# Reading a nanobody's interface with an archaeal UPF0033 protein

The target is a UPF0033 domain-containing protein from a Euryarchaeota archaeon, possibly just one domain of it. The site spans a helix and neighboring strands, mixing hydrophobic side chains with acidic ones.

Target sequence: MAAPHSQVLDVLGTYCPVPVIETRRVIRGLSEPLELKLLTDDPETLHDIPALLERTGGKVLSVEDHEPGGWCLTLRLEPQKSA

Starting nanobody: QVQLQESGGGLVQAGGSLRLSCAASGSTSRIIYMGWYRQAPGKEREFVAGITVQDLPRYADSVKGRFTISRDNAKNTVYLQMNSLKPEDTAVYYCAVADASSRRGRFTSPEFYNYWGQGTQVTVSS

The two are predicted to dock like this:
């Protein structure tokens, strides 16, 4: 089932490496580019997600405060070619 | 373990411009956010502008359109270009940095930042 072009991944309350693992899992499942809103309250994620996207061809489009707490990162994710 | 050095403050007439610089040194590899706060006499320290290491800026409403934050990744330096200065911009301006070990919090909350500069005075005369 193809996902919509935009979706939310809620990893509030988790710690490294959970936010990165879950984001990588989304990337691995893509057949087309996706805009993903990642909700995290772990500062390590603000360091680790950009690194993941650099390796996988994606881009951080925005980083905003999230009203209950934490941050909302808007990400452009790209499908990966099979090795 | 991050040291911050601000420069560029001074006295300027209303309507004028100043450019502040903040150079980060030491253990800079895990920096996630850099910003500027200011504190006028008798007031609480307030957020002015901040920028992610992906160059995504954020501004306080009171400075939006007049101030521009930028950074030089190679030098671990953040800049604040302040145009159309007003007497109410008079304050000590502080550079602030959060790294990946910072507290959970908002970019606009001072407790998020784990390193602070000593501050540089900006005085805007009418």
């Amino acid at each position: 089932m193809a996902a919509p072009h935009s979706q939310v991944l809620d990893v509030l309350g988790t710690y490294c490496p959970v936010p990165v693992i879950e984001t990588r899992r989304v990337i691995r499942g893509l057949s087309e580019p996706l805009e993903l809103k990642l909700l995290t309250d772990d500062p390590e994620t603000l360091h680790d997600i950009p690194a993941l996207l650099e390796r996988t061809g994606g881009k951080v489009l925005s980083v905003e405060d999230h009203e209950p707490g934490g941050w909302c990162l808007t990400l452009r994710l790209e499908p990966q070619k099979s090795a | 373990q991050v040291q911050l050095q601000e420069s560029g403050g001074g006295l300027v007439q209303a309507g004028g411009s100043l450019r502040l610089s903040c150079a980060a040194s030491g253990s800079t590899s895990r920096i996630i956010y850099m910003g500027w706060y200011r504190q006028a006499p008798g007031k609480e320290r307030e957020f002015v502008a901040g920028i992610t290491v992906q160059d995504l800026p954020r501004y306080a409403d009171s400075v939006k359109g007049r101030f521009t934050i930028s950074r030089d990744n190679a030098k671990n330096t953040v800049y604040l270009q302040m145009n159309s200065l007003k007497p109410e911009d008079t304050a000590v301006y502080y550079c602030a940095v959060a790294d990946a070990s910072s507290r959970r919090g908002r970019f606009t909350s001072p407790e998020f930042y784990n390193y602070w500069g000593q501050g540089t005075q900006v005085t805007v005369s009418s």

Numbering runs sequentially along each chain, not by an antibody scheme. Every structure and binding effect here is a model's prediction, not an experimental measurement. Each variant is built on the best design so far and compared with it.

## The target's helix and strands

The first variant changes the nanobody's Ile32 to Ala and Leu56 to Gln. Ile32, in CDR1, rests on the target's Pro43, Leu46 and His47, while Leu56, in CDR2, covers Val60, Leu61 and Ser62. Predicted binding is much weaker, and the model cannot place the nanobody reliably. Losing hydrophobic contact on both helix and strand is a plausible cause.

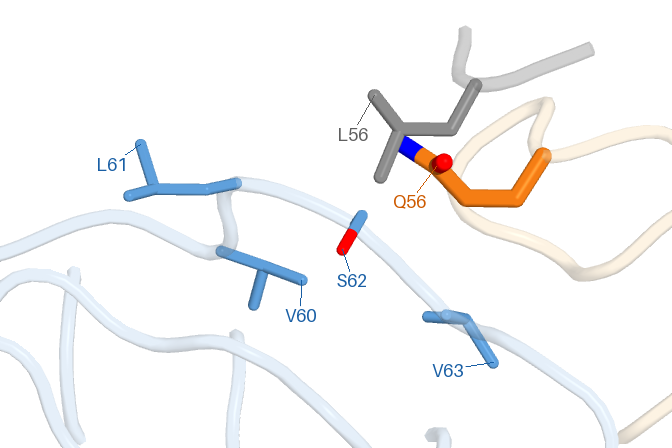
Leu56 to Gln near the target's Val60, Leu61, Ser62 and Val63, with the old side chain gray, the new one orange and target residues blue. Only one of the repeated predictions is pictured each time, with dashes for its possible hydrogen bonds; only those that persist from model to model count as bonds in the text.

In CDR3, Phe107 lies against the target's Leu46, Val63, Asp65 and Trp71, and its backbone hydrogen-bonds to Asp65. Changing Phe107 to Leu leaves predicted binding about the same, so Phe stays. Leucine keeps everything but the Leu46 contact, suggesting that an aromatic ring is optional here.

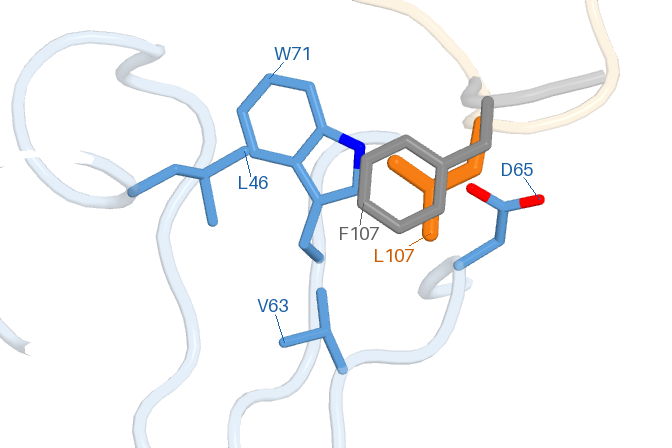
Phe107 to Leu among the target's Leu46, Val63, Asp65 and Trp71.

Next comes Leu56 to Ala, alone, at the contact with the target's Val60, Leu61 and Ser62. Predicted binding is weaker, and the docking becomes uncertain. Alanine's methyl group is probably too small to cover this stretch of strand.

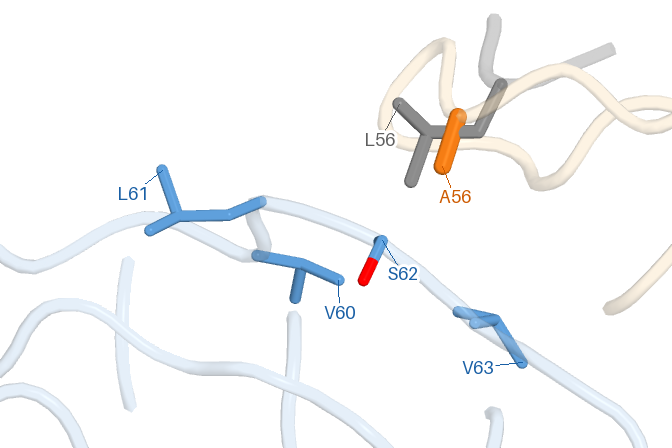
Leu56 to Ala beside the target's Val60, Leu61, Ser62 and Val63.

## The CDR loops around the site

Two CDR3 changes follow, Arg104 to Glu and Arg106 to Asn. Arg104 forms a salt bridge with the target's Asp41, touches Tyr15 and Asp42, and hydrogen-bonds to the Thr14 and Asp41 backbones. Arg106 lies on Asp65 and pairs with Glu67. The model predicts weaker binding and finds no dependable pose. Removing positive charges and adding a negative one likely suits this acidic surface poorly.

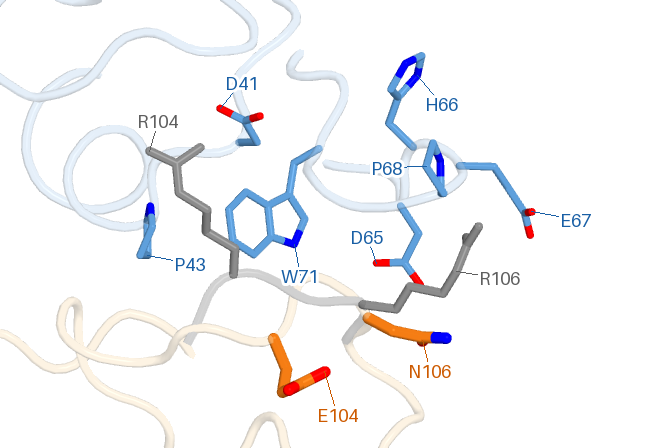
Arg104 to Glu and Arg106 to Asn, with target residues including Asp41, Asp65, Glu67 and Trp71.

Changing Tyr33 to Met alters a CDR1 residue with no consistent target contact. Predicted binding holds level, and the change is set aside. Methionine makes no steady contact either, although the nanobody's Gln54 now reaches the target's Val60.

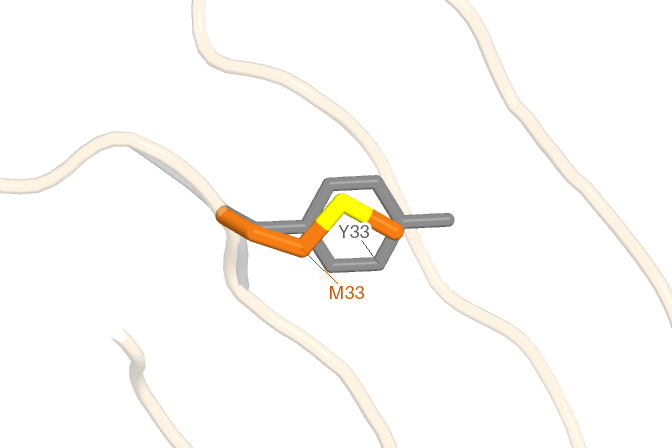
Tyr33 to Met, with no target residue close enough to draw.

The next variant changes Ala100 to Pro and Arg106 to Pro. Ala100 sits against the target's Glu44 and His47, and Arg106 meets Asp65 and Glu67. Binding is predicted to be weaker, with the complex poorly defined. Prolines restrict the backbone and may distort CDR3, and the charge at 106 is also gone.

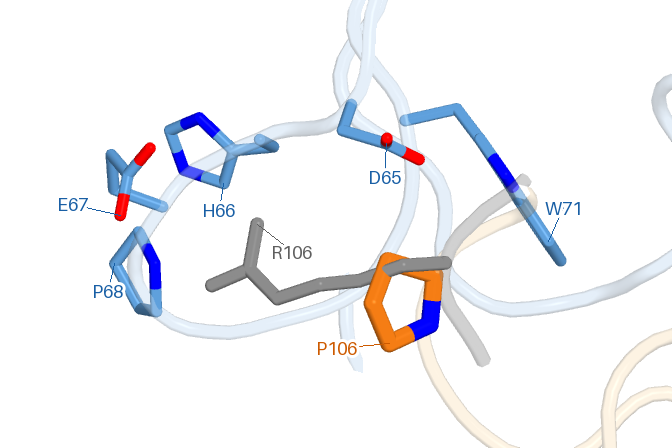
Arg106 to Pro, laid onto the earlier design's pose, near the target's Asp65, His66, Glu67, Pro68 and Trp71.

Ser29 in CDR1 only grazes the target's His47. With Ser29 to Thr, predicted binding is essentially unchanged, and Ser stays. Threonine grazes His47 too, so its extra methyl apparently finds little to do.

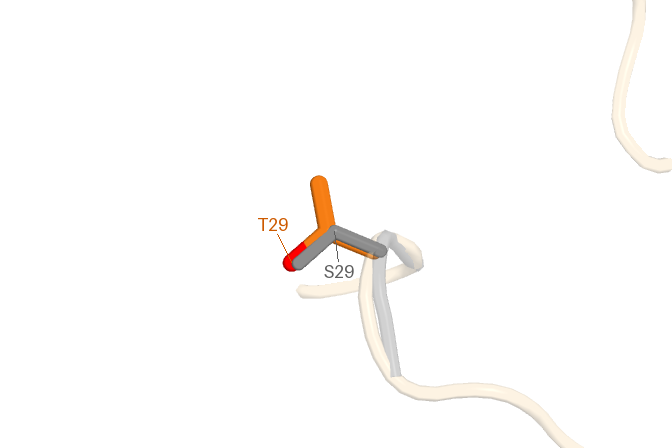
Ser29 to Thr, with no target residue near enough to show.

Leu56 to Ile and Arg104 to Trp together alter the contact with the target's Val60 to Ser62 and the network around Asp41. Predicted binding is far weaker, and no convincing pose emerges. Isoleucine branches closer to the backbone and may fit the strand badly, while tryptophan cannot form a salt bridge. Either could be responsible.

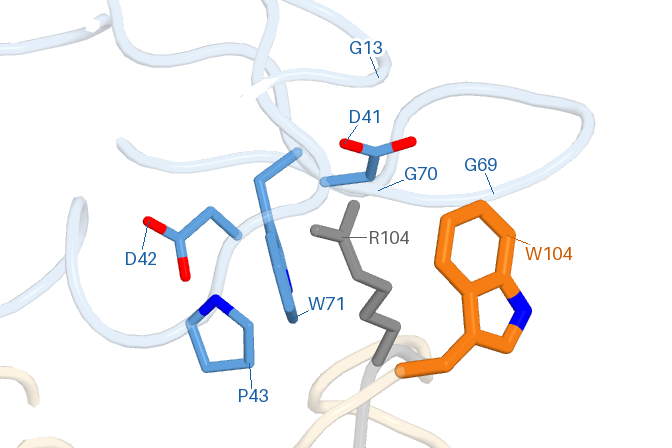
Arg104 to Trp, with target residues including Asp41, Asp42, Pro43 and Trp71.

## Along the strand from Val63 to Asp65

Arg58 in CDR2 forms salt bridges with the target's Glu64 and Asp65. Changing Arg58 to Lys makes predicted binding stronger, and this becomes the best design so far. Lysine keeps the positive charge but only brushes those acids, and the nanobody's Gly105 loses its backbone hydrogen bond to Trp71. The contacts do not explain the gain.

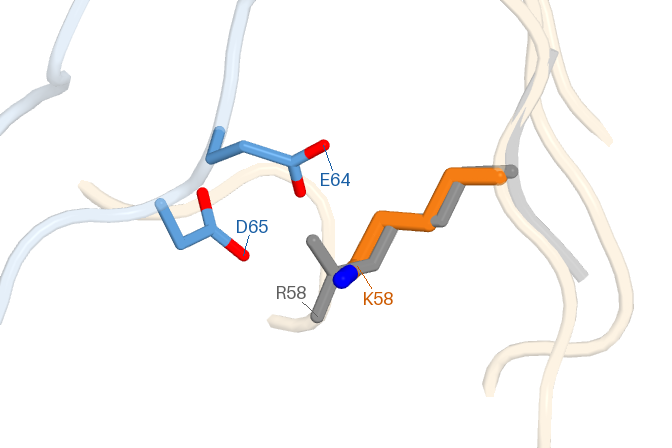
Arg58 to Lys beside the target's Glu64 and Asp65.

With Lys58 in place, Phe107 to Leu returns, again replacing the ring that meets the target's Leu46, Val63, Asp65 and Trp71. Predicted binding is comparable, so Phe remains. Leucine trades Leu46 for Glu64. Gly105 recovers its bond to Trp71 while Arg104 loses its bond to Thr14, shifts that may roughly cancel.

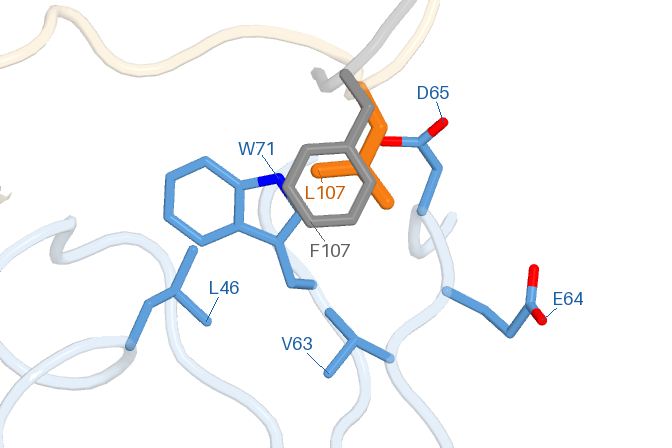
Phe107 to Leu with the target's Leu46, Val63, Glu64, Asp65 and Trp71.

Now Tyr33 to Met and Phe107 to Leu come together, one without steady target contact and the other in that same cluster around Trp71. The pair gives stronger predicted binding, and both changes are carried forward.

Leu107 touches the target's Val63, Glu64, Asp65 and Trp71, while Met33 still has no steady partner. Lys58 gains a hydrogen bond to the Val63 backbone, Gln54 reaches Val60, and Arg104 leans on Trp71. Meanwhile, the contacts of Ile32 with Pro43, Thr52 with Val63 and Arg104 with Thr14 fade. Only Met33 separates this variant from the previous one, so it may help indirectly, by letting the loops resettle.

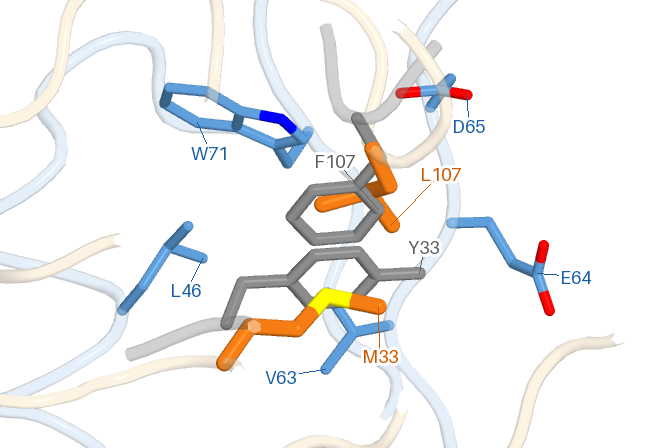
Phe107 to Leu and Tyr33 to Met, with the target's Leu46, Val63, Glu64, Asp65 and Trp71.

## The center and rim of the interface

At this point the backbone of the nanobody's Ser29 hydrogen-bonds to the target's His47, and Thr52 lightly touches Val63. Changing Ser29 to Asn and Thr52 to Lys makes predicted binding much weaker, with no trustworthy pose. A long, charged lysine may not fit beside Val63, though Asn29 could also contribute.

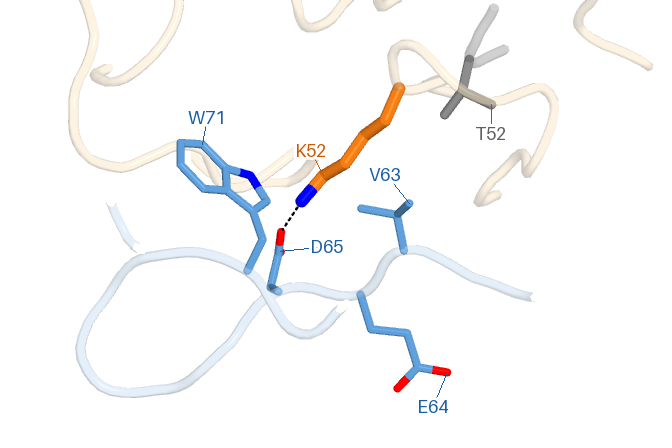
Thr52 to Lys near the target's Val63, Glu64, Asp65 and Trp71.

Asp55 to Gly and Gly105 to Glu come next. Asp55 has no steady target contact, and Gly105 hydrogen-bonds through its backbone to the target's Trp71. Predicted binding stays about level, and neither change is kept. Gly55 remains without a partner and Glu105 preserves the bond, which plausibly depends little on the side chain.

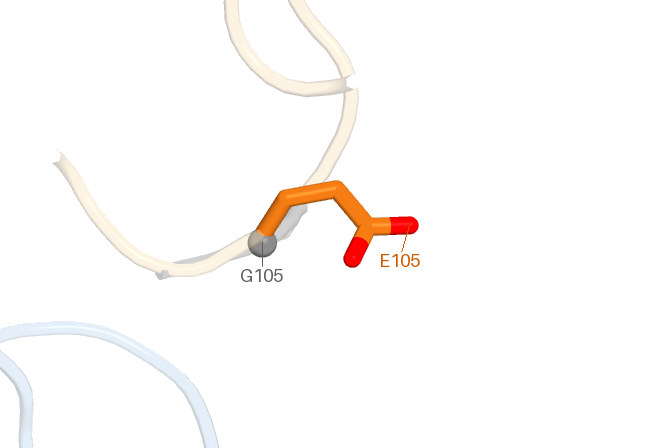
Gly105 to Glu, with no target residue close enough to appear.

The nanobody's Gln54 rests on the target's Pro50 and Val60, and its Phe112 on Leu46 and Trp71. With Gln54 to Asp and Phe112 to Asp, predicted binding is far weaker and the nanobody's placement is unclear. Both changes put short, charged side chains against hydrophobic surface, where shedding water is likely to be costly.

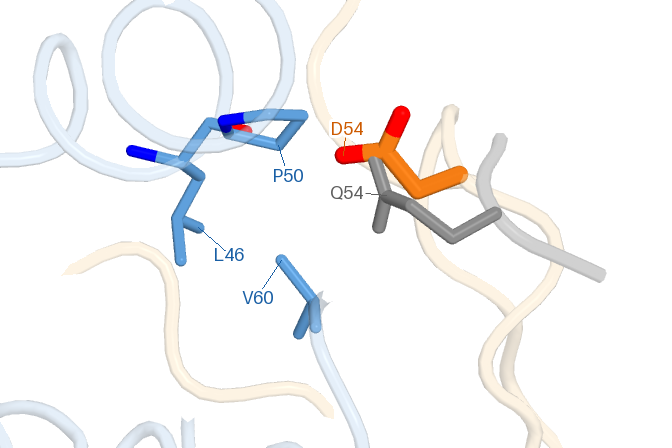
Gln54 to Asp beside the target's Leu46, Pro50 and Val60.

## CDR1 and its partners across the site

Another variant changes Arg30 to Met and Arg103 to Tyr. Arg30 forms a salt bridge with the target's Glu44 and lies against His47, while Arg103 just skims Pro43 and Trp71. Weaker binding is predicted. Met30 keeps the His47 contact but not the salt bridge, and Tyr103 skims only Trp71. The lost charge pair is a likely cause, though it is not tested alone.

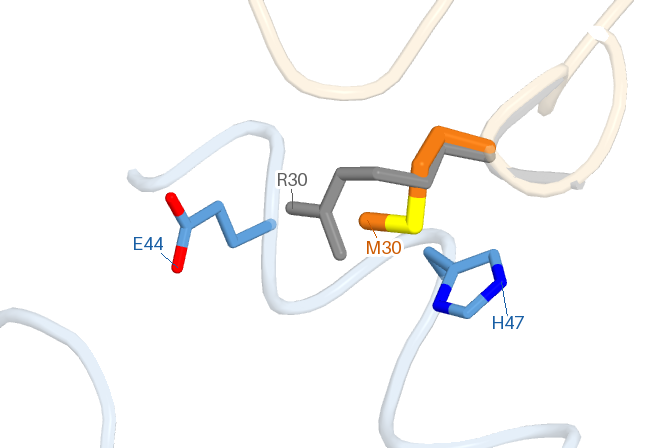
Arg30 to Met next to the target's Glu44 and His47.

Arg30 to Tyr is then paired with Leu56 to Gln, replacing the partner of the target's Glu44 and His47 and the leucine now resting on Leu61 and Ser62. Predicted binding comes out much weaker. Tyr30 touches only His47. Gln56 hydrogen-bonds to the Val60 backbone and touches Ser62, but leaves Leu61. The new bond apparently cannot offset the lost salt bridge and hydrophobic cover.

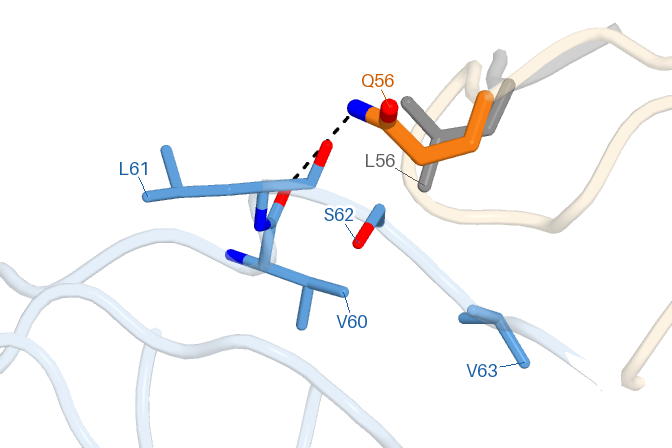
Leu56 to Gln along the target's Val60, Leu61, Ser62 and Val63.

Arg30 to His revisits the Glu44 and His47 contact, together with Leu107 to Lys, where leucine meets the target's Val63, Glu64, Asp65 and Trp71. The model predicts far weaker binding and cannot settle on a pose. Histidine is shorter than arginine and mostly neutral. Lysine, despite the nearby acids, probably brings charge into a spot better suited to a hydrophobic group.

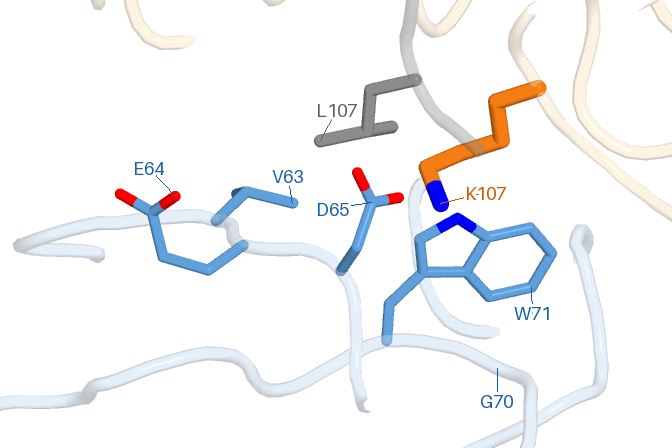
Leu107 to Lys, laid onto the earlier design's pose, near the target's Val63, Glu64, Asp65, Gly70 and Trp71.

## CDR2 and its neighboring loops

The nanobody's Ile31 has no steady target contact, and Thr52 only brushes the target's Val63. Changing Ile31 to Tyr and Thr52 to Asn gives much weaker predicted binding and an uncertain complex. Such sparse contacts do not explain the loss, but these residues may help shape their loops.

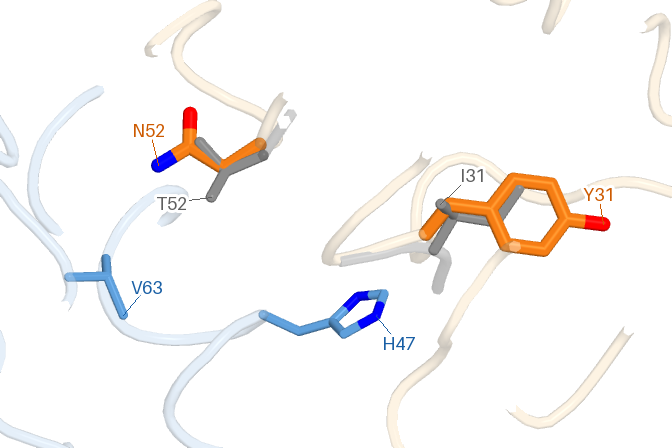
Thr52 to Asn and Ile31 to Tyr, with the target's His47 and Val63.

Val53 to Pro is combined with Gly105 to Glu. Val53 has no consistent target partner, and Gly105 makes its backbone bond to the target's Trp71. Predicted binding is stronger, and both changes are kept. Pro53 has no steady partner either, and Glu105 retains the bond, so these contacts offer no explanation. Proline may stiffen CDR2 in a useful shape, but neither change is tested alone.

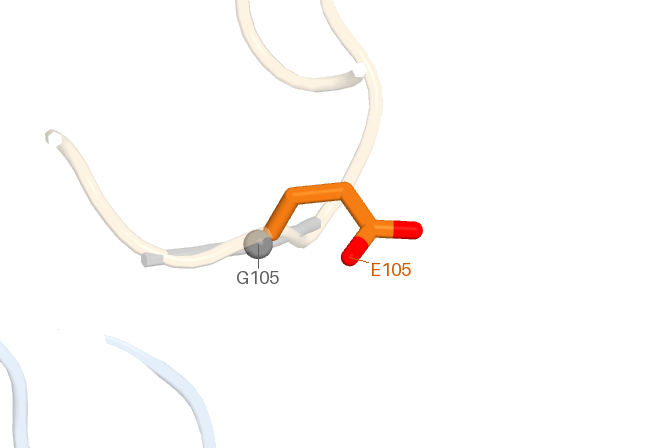
Gly105 to Glu, with no target residue within drawing distance.

## What this target wants

The best design overall carries Tyr33 to Met, Val53 to Pro, Arg58 to Lys, Gly105 to Glu and Phe107 to Leu. Its predicted binding is far stronger than the starting nanobody's, and its interface is confidently modelled.

Final nanobody: QVQLQESGGGLVQAGGSLRLSCAASGSTSRIIMMGWYRQAPGKEREFVAGITPQDLPKYADSVKGRFTISRDNAKNTVYLQMNSLKPEDTAVYYCAVADASSRRERLTSPEFYNYWGQGTQVTVSS

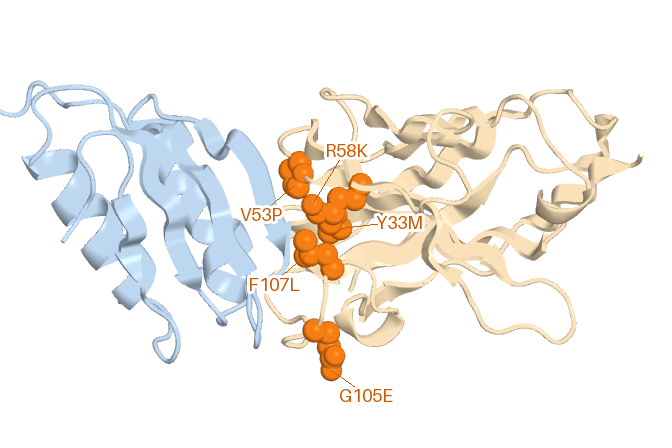
The whole final complex, with the target pale blue, the nanobody pale orange and the changed side chains as orange spheres.

The predictions favor hydrophobic cover in the middle of the site. The nanobody's Leu56 lies on the target's Val60 to Ser62, Ile32 on Leu46 and His47, and Phe112 on Leu46 and Trp71. Position 107 accepts Phe or Leu against Val63 and Trp71, while neutral Gln54 covers Pro50 and Val60.

Around that core, they favor positive side chains facing the target's acids: Arg30 at Glu44, Lys58 at Glu64, Arg104 at Asp41 and Arg106 at Asp65. Backbone hydrogen bonds from positions 29, 105 and 107 complete the interface, and Met33 and Pro53 may support it indirectly.

The predictions argue against shrinking Leu56, putting charge on the hydrophobic patches, removing those arginines, replacing Thr52 with Lys or Asn, or placing prolines at 100 and 106. Apart from the Leu56 result, these warnings rest on paired changes, so the blame on any single position is uncertain.